# Mutations in a minibinder against a Priestia DUF1659 protein

The target was a DUF1659 domain-containing protein from Priestia, possibly a single domain of it: MLQTRKLRLVFLEGTNEKGNPIYAFKTYNTKASSTEDQLYKAANSLASLQSLPLERVEQNDVHFIVE

The starting binder had 80 residues: NRLFRDLLNGRVSKRTVSRMSSRDFERLLRRAERRLRRARGSRRLARKITRLIANVRAILAVLAPGSAGQDERSGAAANQ

The two are predicted to dock like this:
């Protein structure tokens, strides 16, 4: 049974001295009933409120095996 | 206020957005809807507010009640 669904946004925050990217991660607890399409739309909506480039969107689901 | 104006222009810091709870987004939605009714003299402003409303509604559709964003720091750079 799906117990938690999390939306993780990965933003490009800059580069280090060696030129490698530095990423910032923002994780949101979402309703277990949320669809992937809804999560994608919400991720883009959250990104639109701030200035860092959105690198990717991730979904993390946790299912309880023992209740 | 400054937060509302910055949200319309996409200039809010990532930290500020991540700290907004579902209740904060609900308040923002109500404020944006009220402001839209008063924006009838400016198509540009009305479009910005309508865009903000659509974005806030999409966010509220998925956020767990009372939740806010949480920062996670990646390690040396690469995703895991």
């Amino acid at each position: 049974m799906l117990q938690t669904r999390k939306l993780r946004l990965v933003f490009l925050e800059g580069t280090n001295e060696k030129g490698n990217p530095i990423y910032a991660f923002k994780t949101y607890n979402t309703k277990a009933s949320s669809t992937e399409d809804q999560l994608y739309k919400a991720a883009n909506s959250l990104a639109s409120l701030q200035s860092l480039p959105l690198e990717r969107v991730e979904q993390n689901d946790v299912h309880f095996i023992v209740e | 206020n400054r937060l509302f104006r910055d949200l319309l222009n996409g200039r809010v810091s990532k930290r500020t957005v991540s700290r907004m709870s579902s209740r904060d987004f609900e308040r923002l939605l109500r404020r944006a809807e009220r402001r839209l009714r008063r924006a009838r003299g400016s198509r540009r402003l009305a479009r910005k507010i309508t865009r903000l409303i659509a974005n806030v509604r999409a966010i509220l559709a998925v956020l767990a009640p009372g939740s806010a964003g949480q920062d996670e720091r990646s390690g040396a750079a690469a995703n895991q």

The site combined a target helix, from Gln38 to Leu49, the loop after it, and nearby strands, chiefly the stretch from Tyr23 to Lys31. The binder set its helices against the target helix and paired a short strand with that stretch. All structures and changes in binding described here were computed, and none was measured.

Each variant was made from and compared with the reference, the best design up to that point. Residues belong to the binder unless assigned to the target.

## The fourth helix, the strand and the tail

The first variant had leucine in place of Val62, glutamine in place of Leu63 and leucine in place of Glu72. Val62, ending the fourth helix, sat among target Thr30, Ser34, Gln38, Leu39 and Ala42, and Leu63 rested on target Tyr28. In the strand, Glu72 formed a salt bridge with target Arg8 and hydrogen bonds with target Phe25 and Thr27.

The variant ranked far worse. Leu62 kept most of valine's contacts, but Gln63 only grazed the target and Leu72 had no lasting contact. Crowding at 62, lost hydrophobic packing at 63 or a loosened strand could each have contributed.

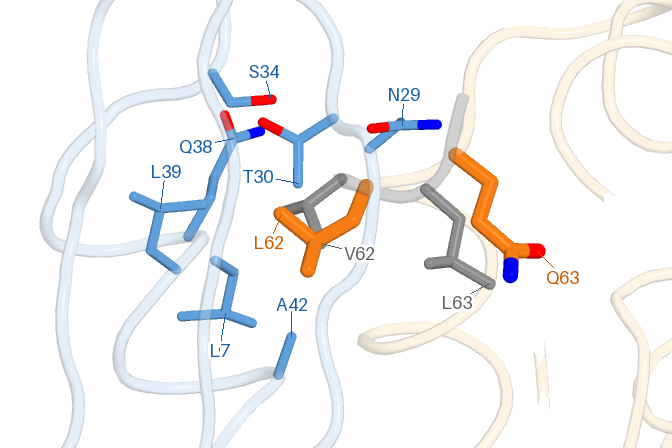
Leucine in place of Val62 and glutamine in place of Leu63 near target Thr30, Leu39 and Ala42, with old side chains gray, new ones orange and target residues blue. These views use one predicted model apiece and draw its polar contacts as dashes; the description keeps to bonds found in a majority of the models.

Next came serine in place of Asn55, which hydrogen-bonded from the fourth helix to target Ser45 and Ser48, and aspartate in place of Glu72, the partner of target Arg8. The pair was predicted to be tolerated, without gain, and was not kept. Both shorter side chains lost their polar links, although Ser55 still met target Ser45 and Asp72 held its backbone bond to target Phe25. Those side-chain links appeared dispensable.

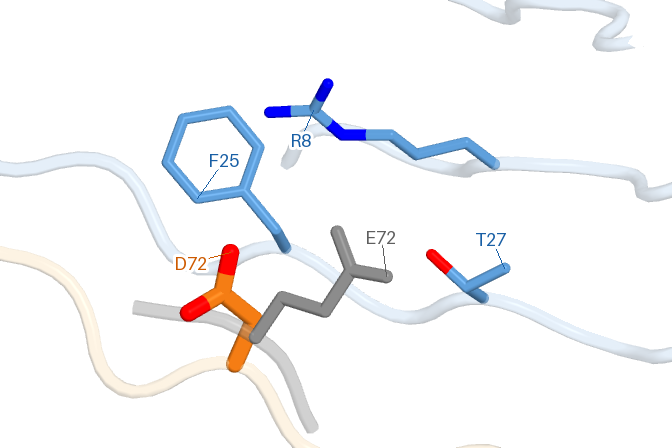
Aspartate in place of Glu72, beside target Arg8, Phe25 and Thr27.

The tail received proline in place of Ala76, which had no regular partner, and methionine in place of Asn79, which brushed target Phe25. The ranking hardly moved, and the reference stayed. Pro76 only skimmed target Pro21 and Met79 settled on nothing, probably too little contact to matter.

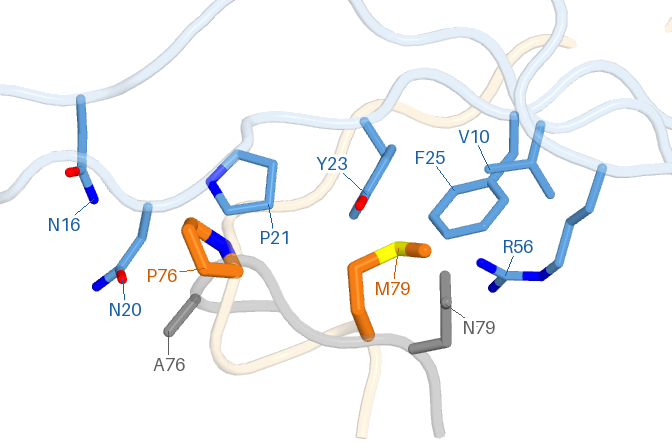
Methionine in place of Asn79 and proline in place of Ala76, with target Pro21, Tyr23 and Phe25.

Another variant combined glutamine in place of Ile59 with aspartate in place of Ser74. Ile59 lay against target Ser45 and Leu46, and Ser74, in the strand, against target Phe25. This design was far inferior by the score. It could not be placed reliably on the target, so its contacts were unreadable. A polar amide or a charge against hydrophobic surface is costly to strip of water, and either might have been responsible.

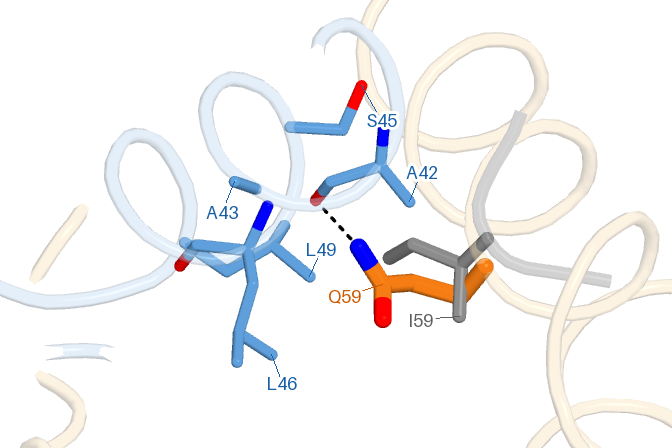
Glutamine in place of Ile59, with target Ala42, Ser45, Leu46 and Leu49.

Valine in place of Leu60 altered a fourth-helix residue that only just reached target Lys31. The modelled interaction was essentially unchanged, and leucine was retained. Valine made the same faint contact, suggesting a position at the margin of the interface.

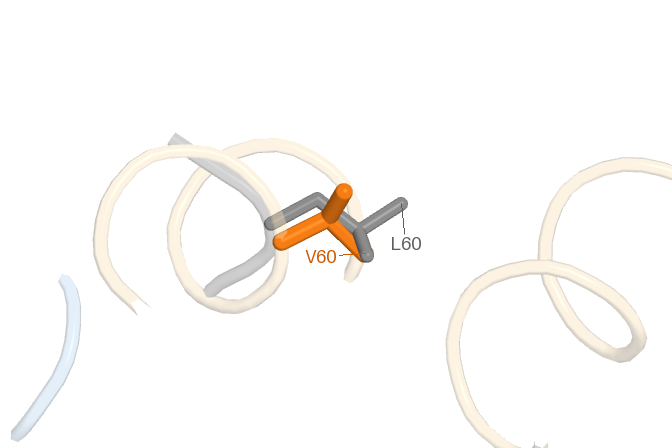
Valine in place of Leu60, with no target residue near enough to show.

## The second helix and the connecting loops

Glycine in place of Ser13 and of Lys14 came with methionine in place of Ala58. Lys14, in the second helix, leaned on target Leu52. Ser13 lightly touched target Gln50, as Ala58 did target Lys41, Ala42 and Ser45. The variant ranked level with the reference and was set aside. The glycines made little contact, while Met58 packed against target Lys41. A loss and a gain may have cancelled, or both may have been small.

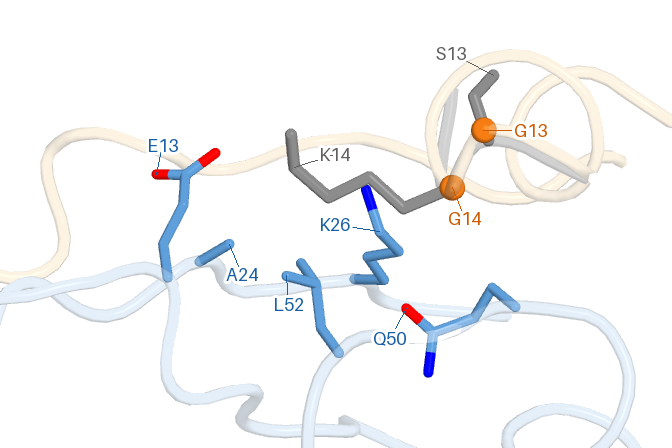
Glycine in place of Lys14 and Ser13, near target Lys26, Gln50 and Leu52.

Alanine in place of Gly69 was paired with tyrosine in place of Asn79. Gly69, in the loop before the strand, grazed target Thr27 and Tyr28, and Asn79 grazed target Phe25. The modelled interaction got stronger, and this variant became the reference. Ala69 packed against target Tyr28, whereas Tyr79 scarcely reached target Arg56. A methyl group that covered an aromatic ring and restrained the loop was the likelier cause, though neither mutation was tested alone.

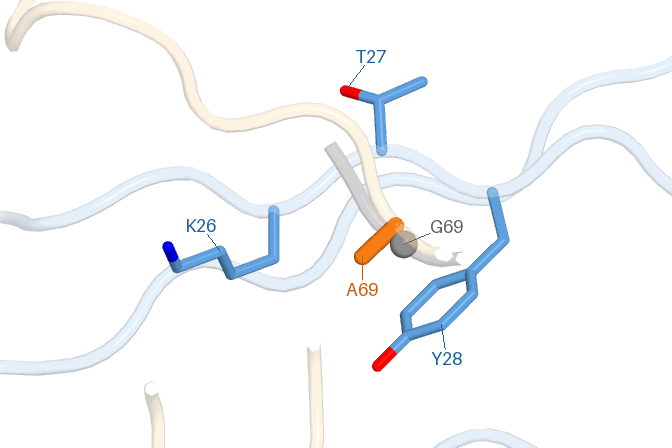
Alanine in place of Gly69, beside target Lys26, Thr27 and Tyr28.

Three loop mutations followed: asparagine in place of Gly10, histidine in place of Ala64 and glutamine in place of Ala78. Gly10 hovered by target residues 48 to 51, and Ala78 had no stable contact. Ala64 lay on target Asn29 and Thr30, with a backbone bond to the former. The result was comparable by the score and was not adopted. His64 preserved alanine's contacts, Asn10 brushed target Ser48 and Gln78 stayed free. Position 64 seemed to work mainly through its backbone.

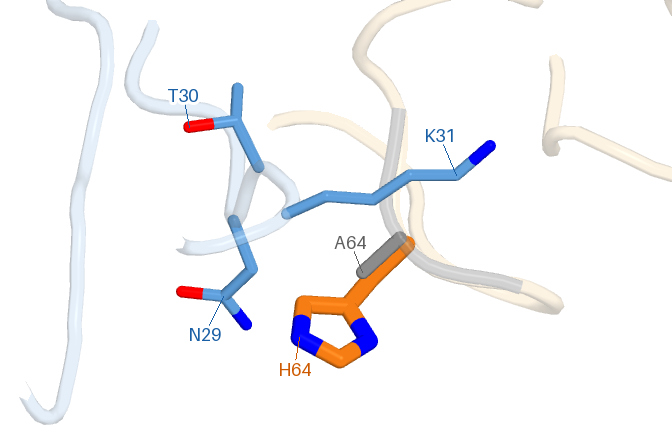
Histidine in place of Ala64, with target Asn29, Thr30 and Lys31.

## Around the end of the target helix

The next variant carried threonine in place of Lys14, leucine in place of Asn55 and methionine in place of Glu72. In the current reference, Lys14 stretched across target Phe11, Ala24, Gln50 and Leu52, forming a salt bridge with target Glu13 but lying close to the like charge of target Lys26. Asn55 bonded to target Ser45 and Ser48, and Glu72 to target Arg8, Phe25 and Thr27.

The combination was predicted to be advantageous, and all three mutations were carried forward. Thr14 hydrogen-bonded to target Gln50 and fitted against target Phe11, Lys26 and Leu52. Leu55 traded hydrogen bonds for packing that extended to target Leu49, and Met72 lay on target Phe25 with its backbone bond intact. The new bond and relief of charge repulsion at 14 may have helped, but the credit could not be divided.

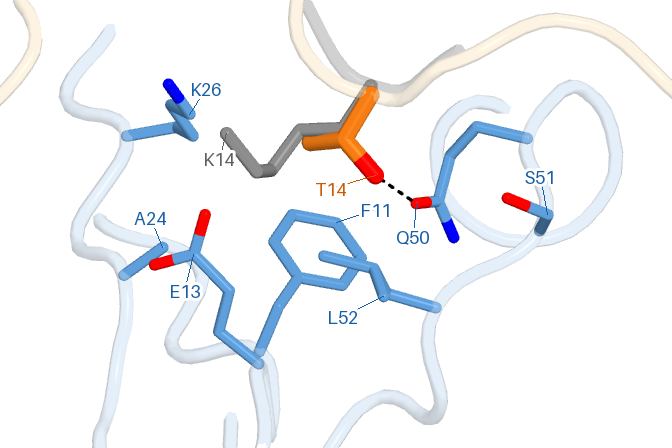
Threonine in place of Lys14, among target Phe11, Glu13, Lys26, Gln50 and Leu52.

Asparagine in place of Leu55 then reversed one of those mutations, at a residue touching target Ser45, Ser48 and Leu49. It ranked better and became the reference. The hydrogen bonds to both serines returned, and target Leu49 gained a backbone bond from binder Val12 and packing from binder Phe25. Since serine had been tolerated without the hydrogen bonds, improved seating of the neighbours may have mattered more than the bonds themselves.

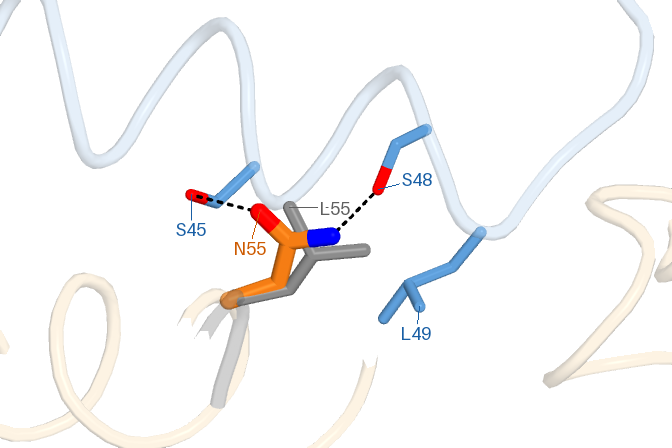
Asparagine in place of Leu55, facing target Ser45, Ser48 and Leu49.

Lysine in place of Val12, serine in place of Thr14 and threonine in place of Ser18 were tried together. Val12 made backbone bonds from its loop to target Leu49 and Ser51, Thr14 bonded to target Gln50, and Ser18 touched target Lys26. The modelled interaction got weaker, so the reference stood. Lys12 exchanged those backbone bonds for a bond to target Ser48 and nearby packing. Ser14 lost its hydrogen bond and its contacts with target Phe11 and Lys26, both of which Thr18 now touched while bonding to target Tyr28. The segment had probably shifted to a poorer fit, with no single mutation clearly to blame.

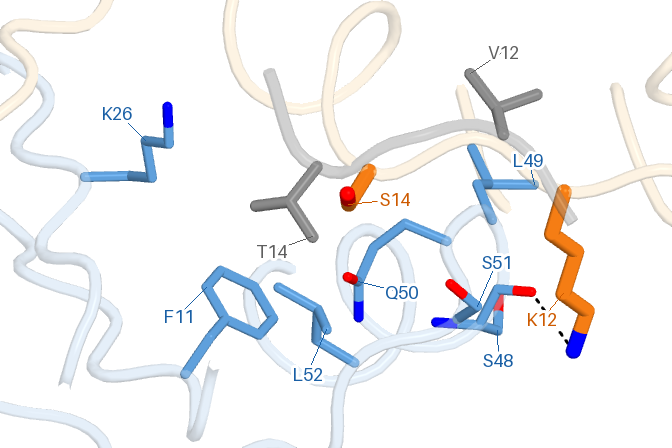
Serine in place of Thr14 and lysine in place of Val12, near target Phe11, Lys26 and Ser48 to Leu52.

Serine in place of Asp6, a first-helix residue just within reach of target Leu49, accompanied alanine in place of Met72, whose backbone paired with target Phe25. The mutations were predicted to be neutral and were not kept. Ser6 remained peripheral, while Ala72 held the backbone bond and touched the same phenylalanine. A long side chain at 72 appeared unnecessary.

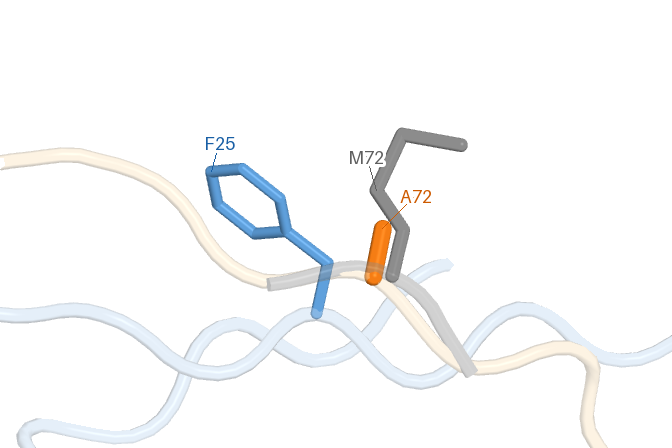
Alanine in place of Met72, beside target Phe25.

Serine in place of Arg11 and methionine in place of Ala77 changed loop residues with glancing contacts to target Leu49 and Asn16, respectively. The variant was neither superior nor inferior by the score, leaving the reference as it was. Ser11 skimmed target Leu49 and Ser51, Met77 found no partner, and Met72 picked up packing against target Phe25. Both mutated positions probably contributed little.

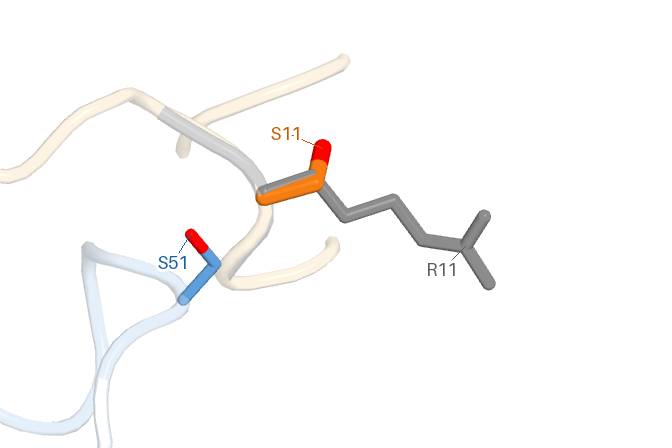
Serine in place of Arg11, near target Ser51.

Tyrosine in place of Asn55 put an aromatic ring where the amide had bonded to target Ser45 and Ser48. It ranked about the same, and asparagine stayed. Tyr55 lay across both serines and target Leu49 without those hydrogen bonds, and binder Phe25 lost its contact with that leucine. Leucine at 55 had touched the same residues yet ranked below asparagine, a difference the contacts did not explain.

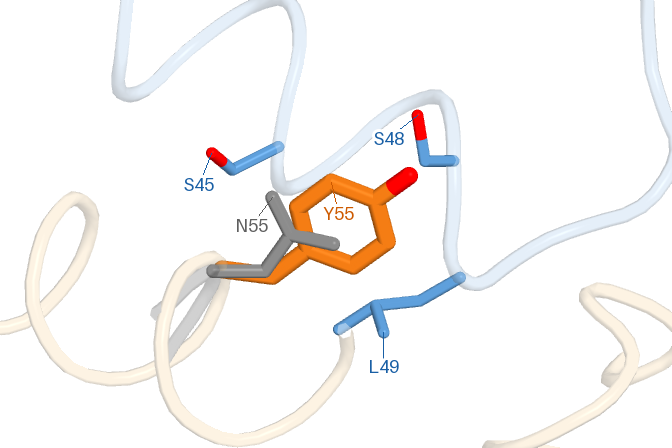
Tyrosine in place of Asn55, facing target Ser45, Ser48 and Leu49.

## The paired strand and the helical face

Methionine in place of Ser74 changed a residue that rested on target Phe25 and shared a backbone bond with target Tyr23. The modelled interaction held steady, and the mutation was not adopted. Both contacts survived, and Ala76 gained packing and a backbone bond with target Pro21. Strand pairing here seemed not to require a small side chain.

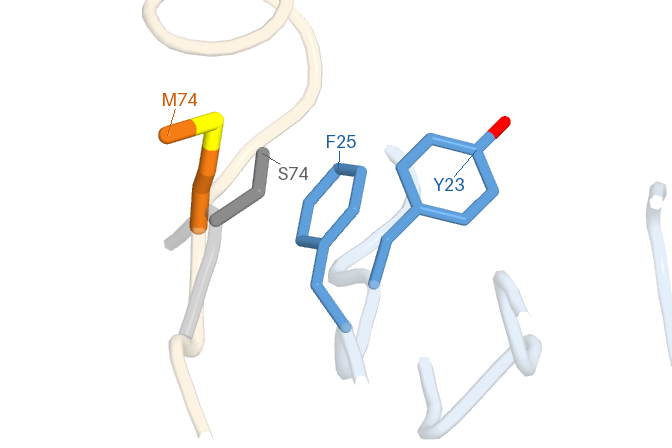
Methionine in place of Ser74, with target Tyr23 and Phe25.

Lysine in place of Val17 was combined with leucine in place of Ala69 and isoleucine in place of Tyr79. Val17, in the second helix, sat against target Leu49 and Gln50, and Ala69 against target Lys26 and Tyr28, while Tyr79 grazed target Pro21. The set was predicted to be severely damaging. Neither Lys17 nor Leu69 kept a stable contact, and Val12 and Thr14 lost some of theirs, although Ile79 reached target Phe25. A charge beside target Leu49, excess bulk at 69, or both could have displaced the binder.

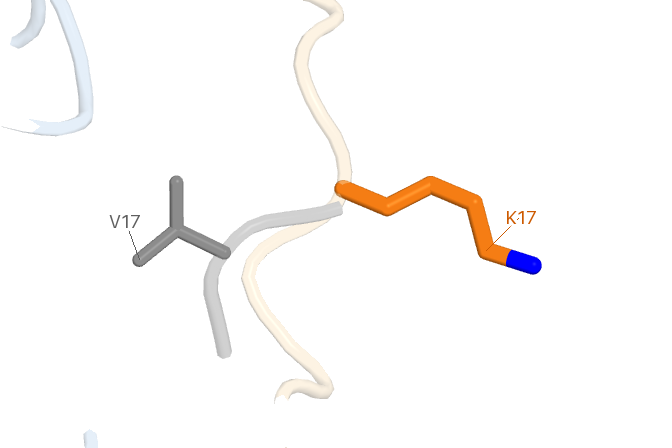
Lysine in place of Val17, with the old binder laid onto the new pose and no target residue near enough to show.

Phenylalanine in place of Asp6, at the fringe of target Leu49, came with leucine in place of Met72, the backbone partner of target Phe25. The ranking was little changed, and the reference remained. Each new residue touched its partner only lightly, and the backbone bond at 72 was lost. Tolerance of Leu72 here suggested that the first variant had suffered mainly at 62 or 63, although the surrounding sequence differed.

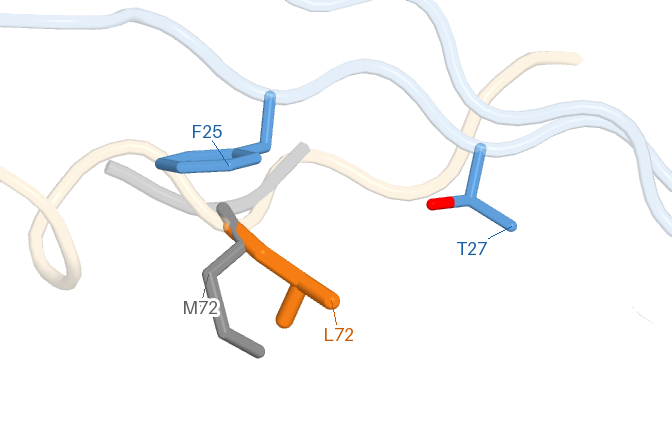
Leucine in place of Met72, near target Phe25 and Thr27.

Proline in place of Ile59 was tried with phenylalanine in place of Met72 and glutamine in place of Ser74. Ile59 packed against target Ser45 and Leu46, and the two strand residues paired with target Phe25 and Tyr23. The variant ranked worse and was dropped. The strand kept its backbone bonds, but Pro59 held only target Leu46, and binder Val12 and Phe25 lost their contacts with target Leu49 as Asn55 gained one. Proline lacks the amide hydrogen a helix needs, making it the likeliest cause, though it was not isolated.

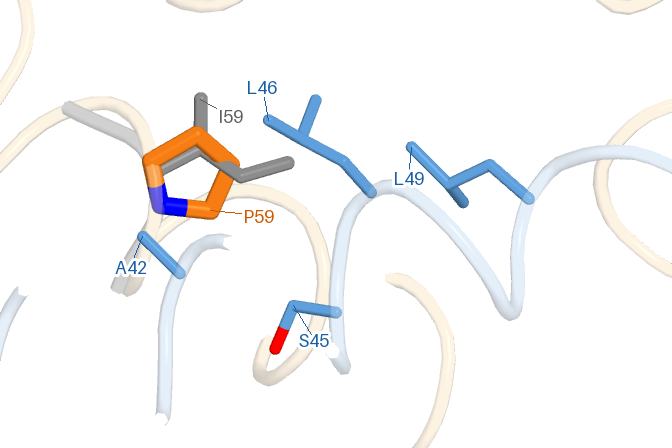
Proline in place of Ile59, with target Ala42, Ser45, Leu46 and Leu49.

## The whole interface

The best design was the reference obtained when asparagine returned to position 55: NRLFRDLLNGRVSTRTVSRMSSRDFERLLRRAERRLRRARGSRRLARKITRLIANVRAILAVLAPGSAAQDMRSGAAAYQ

It carried threonine in place of Lys14, alanine in place of Gly69, methionine in place of Glu72 and tyrosine in place of Asn79. It ranked far better than the start, and its interface was predicted with confidence.

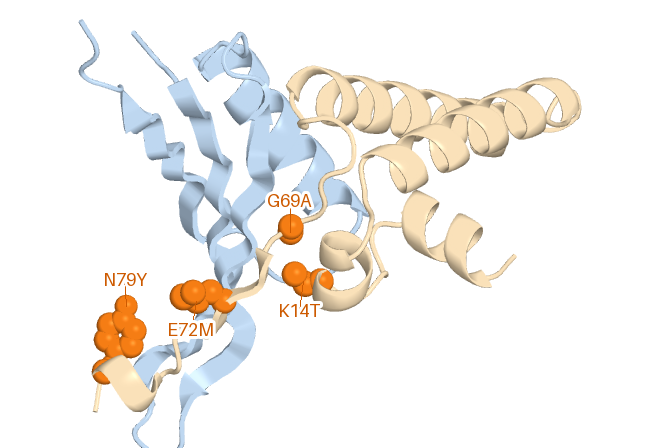
The final complex, with the target pale blue, the binder pale orange and the side chains that differ from the start as orange spheres.

The predictions favored a hydrophobic face against the target helix: binder Leu7, Val17, Phe25 and Ile59 around target Leu46 and Leu49, and Val62 by target Leu39 and Ala42. Leu63 and a small alanine at 69 covered target Tyr28. At the end of the target helix, they favored backbone bonds from Val12 and a compact, uncharged threonine at 14 bonding to target Gln50. Asparagine at 55 outranked leucine, though serine and tyrosine were tolerated.

Along the target strand, the favored design relied largely on backbone pairing through positions 62, 64, 70, 72 and 74. Position 72 accepted varied side chains, and 64 and 74 each accepted a larger one. Mutations at the fringe generally made little predicted difference.

The features to avoid, all inferred from variants with several mutations, were a charge at 17 or 74, a polar residue at 59 or 63, proline within the fourth helix, added bulk at 62 or 69, and changes that disturbed the backbone bonds at 12.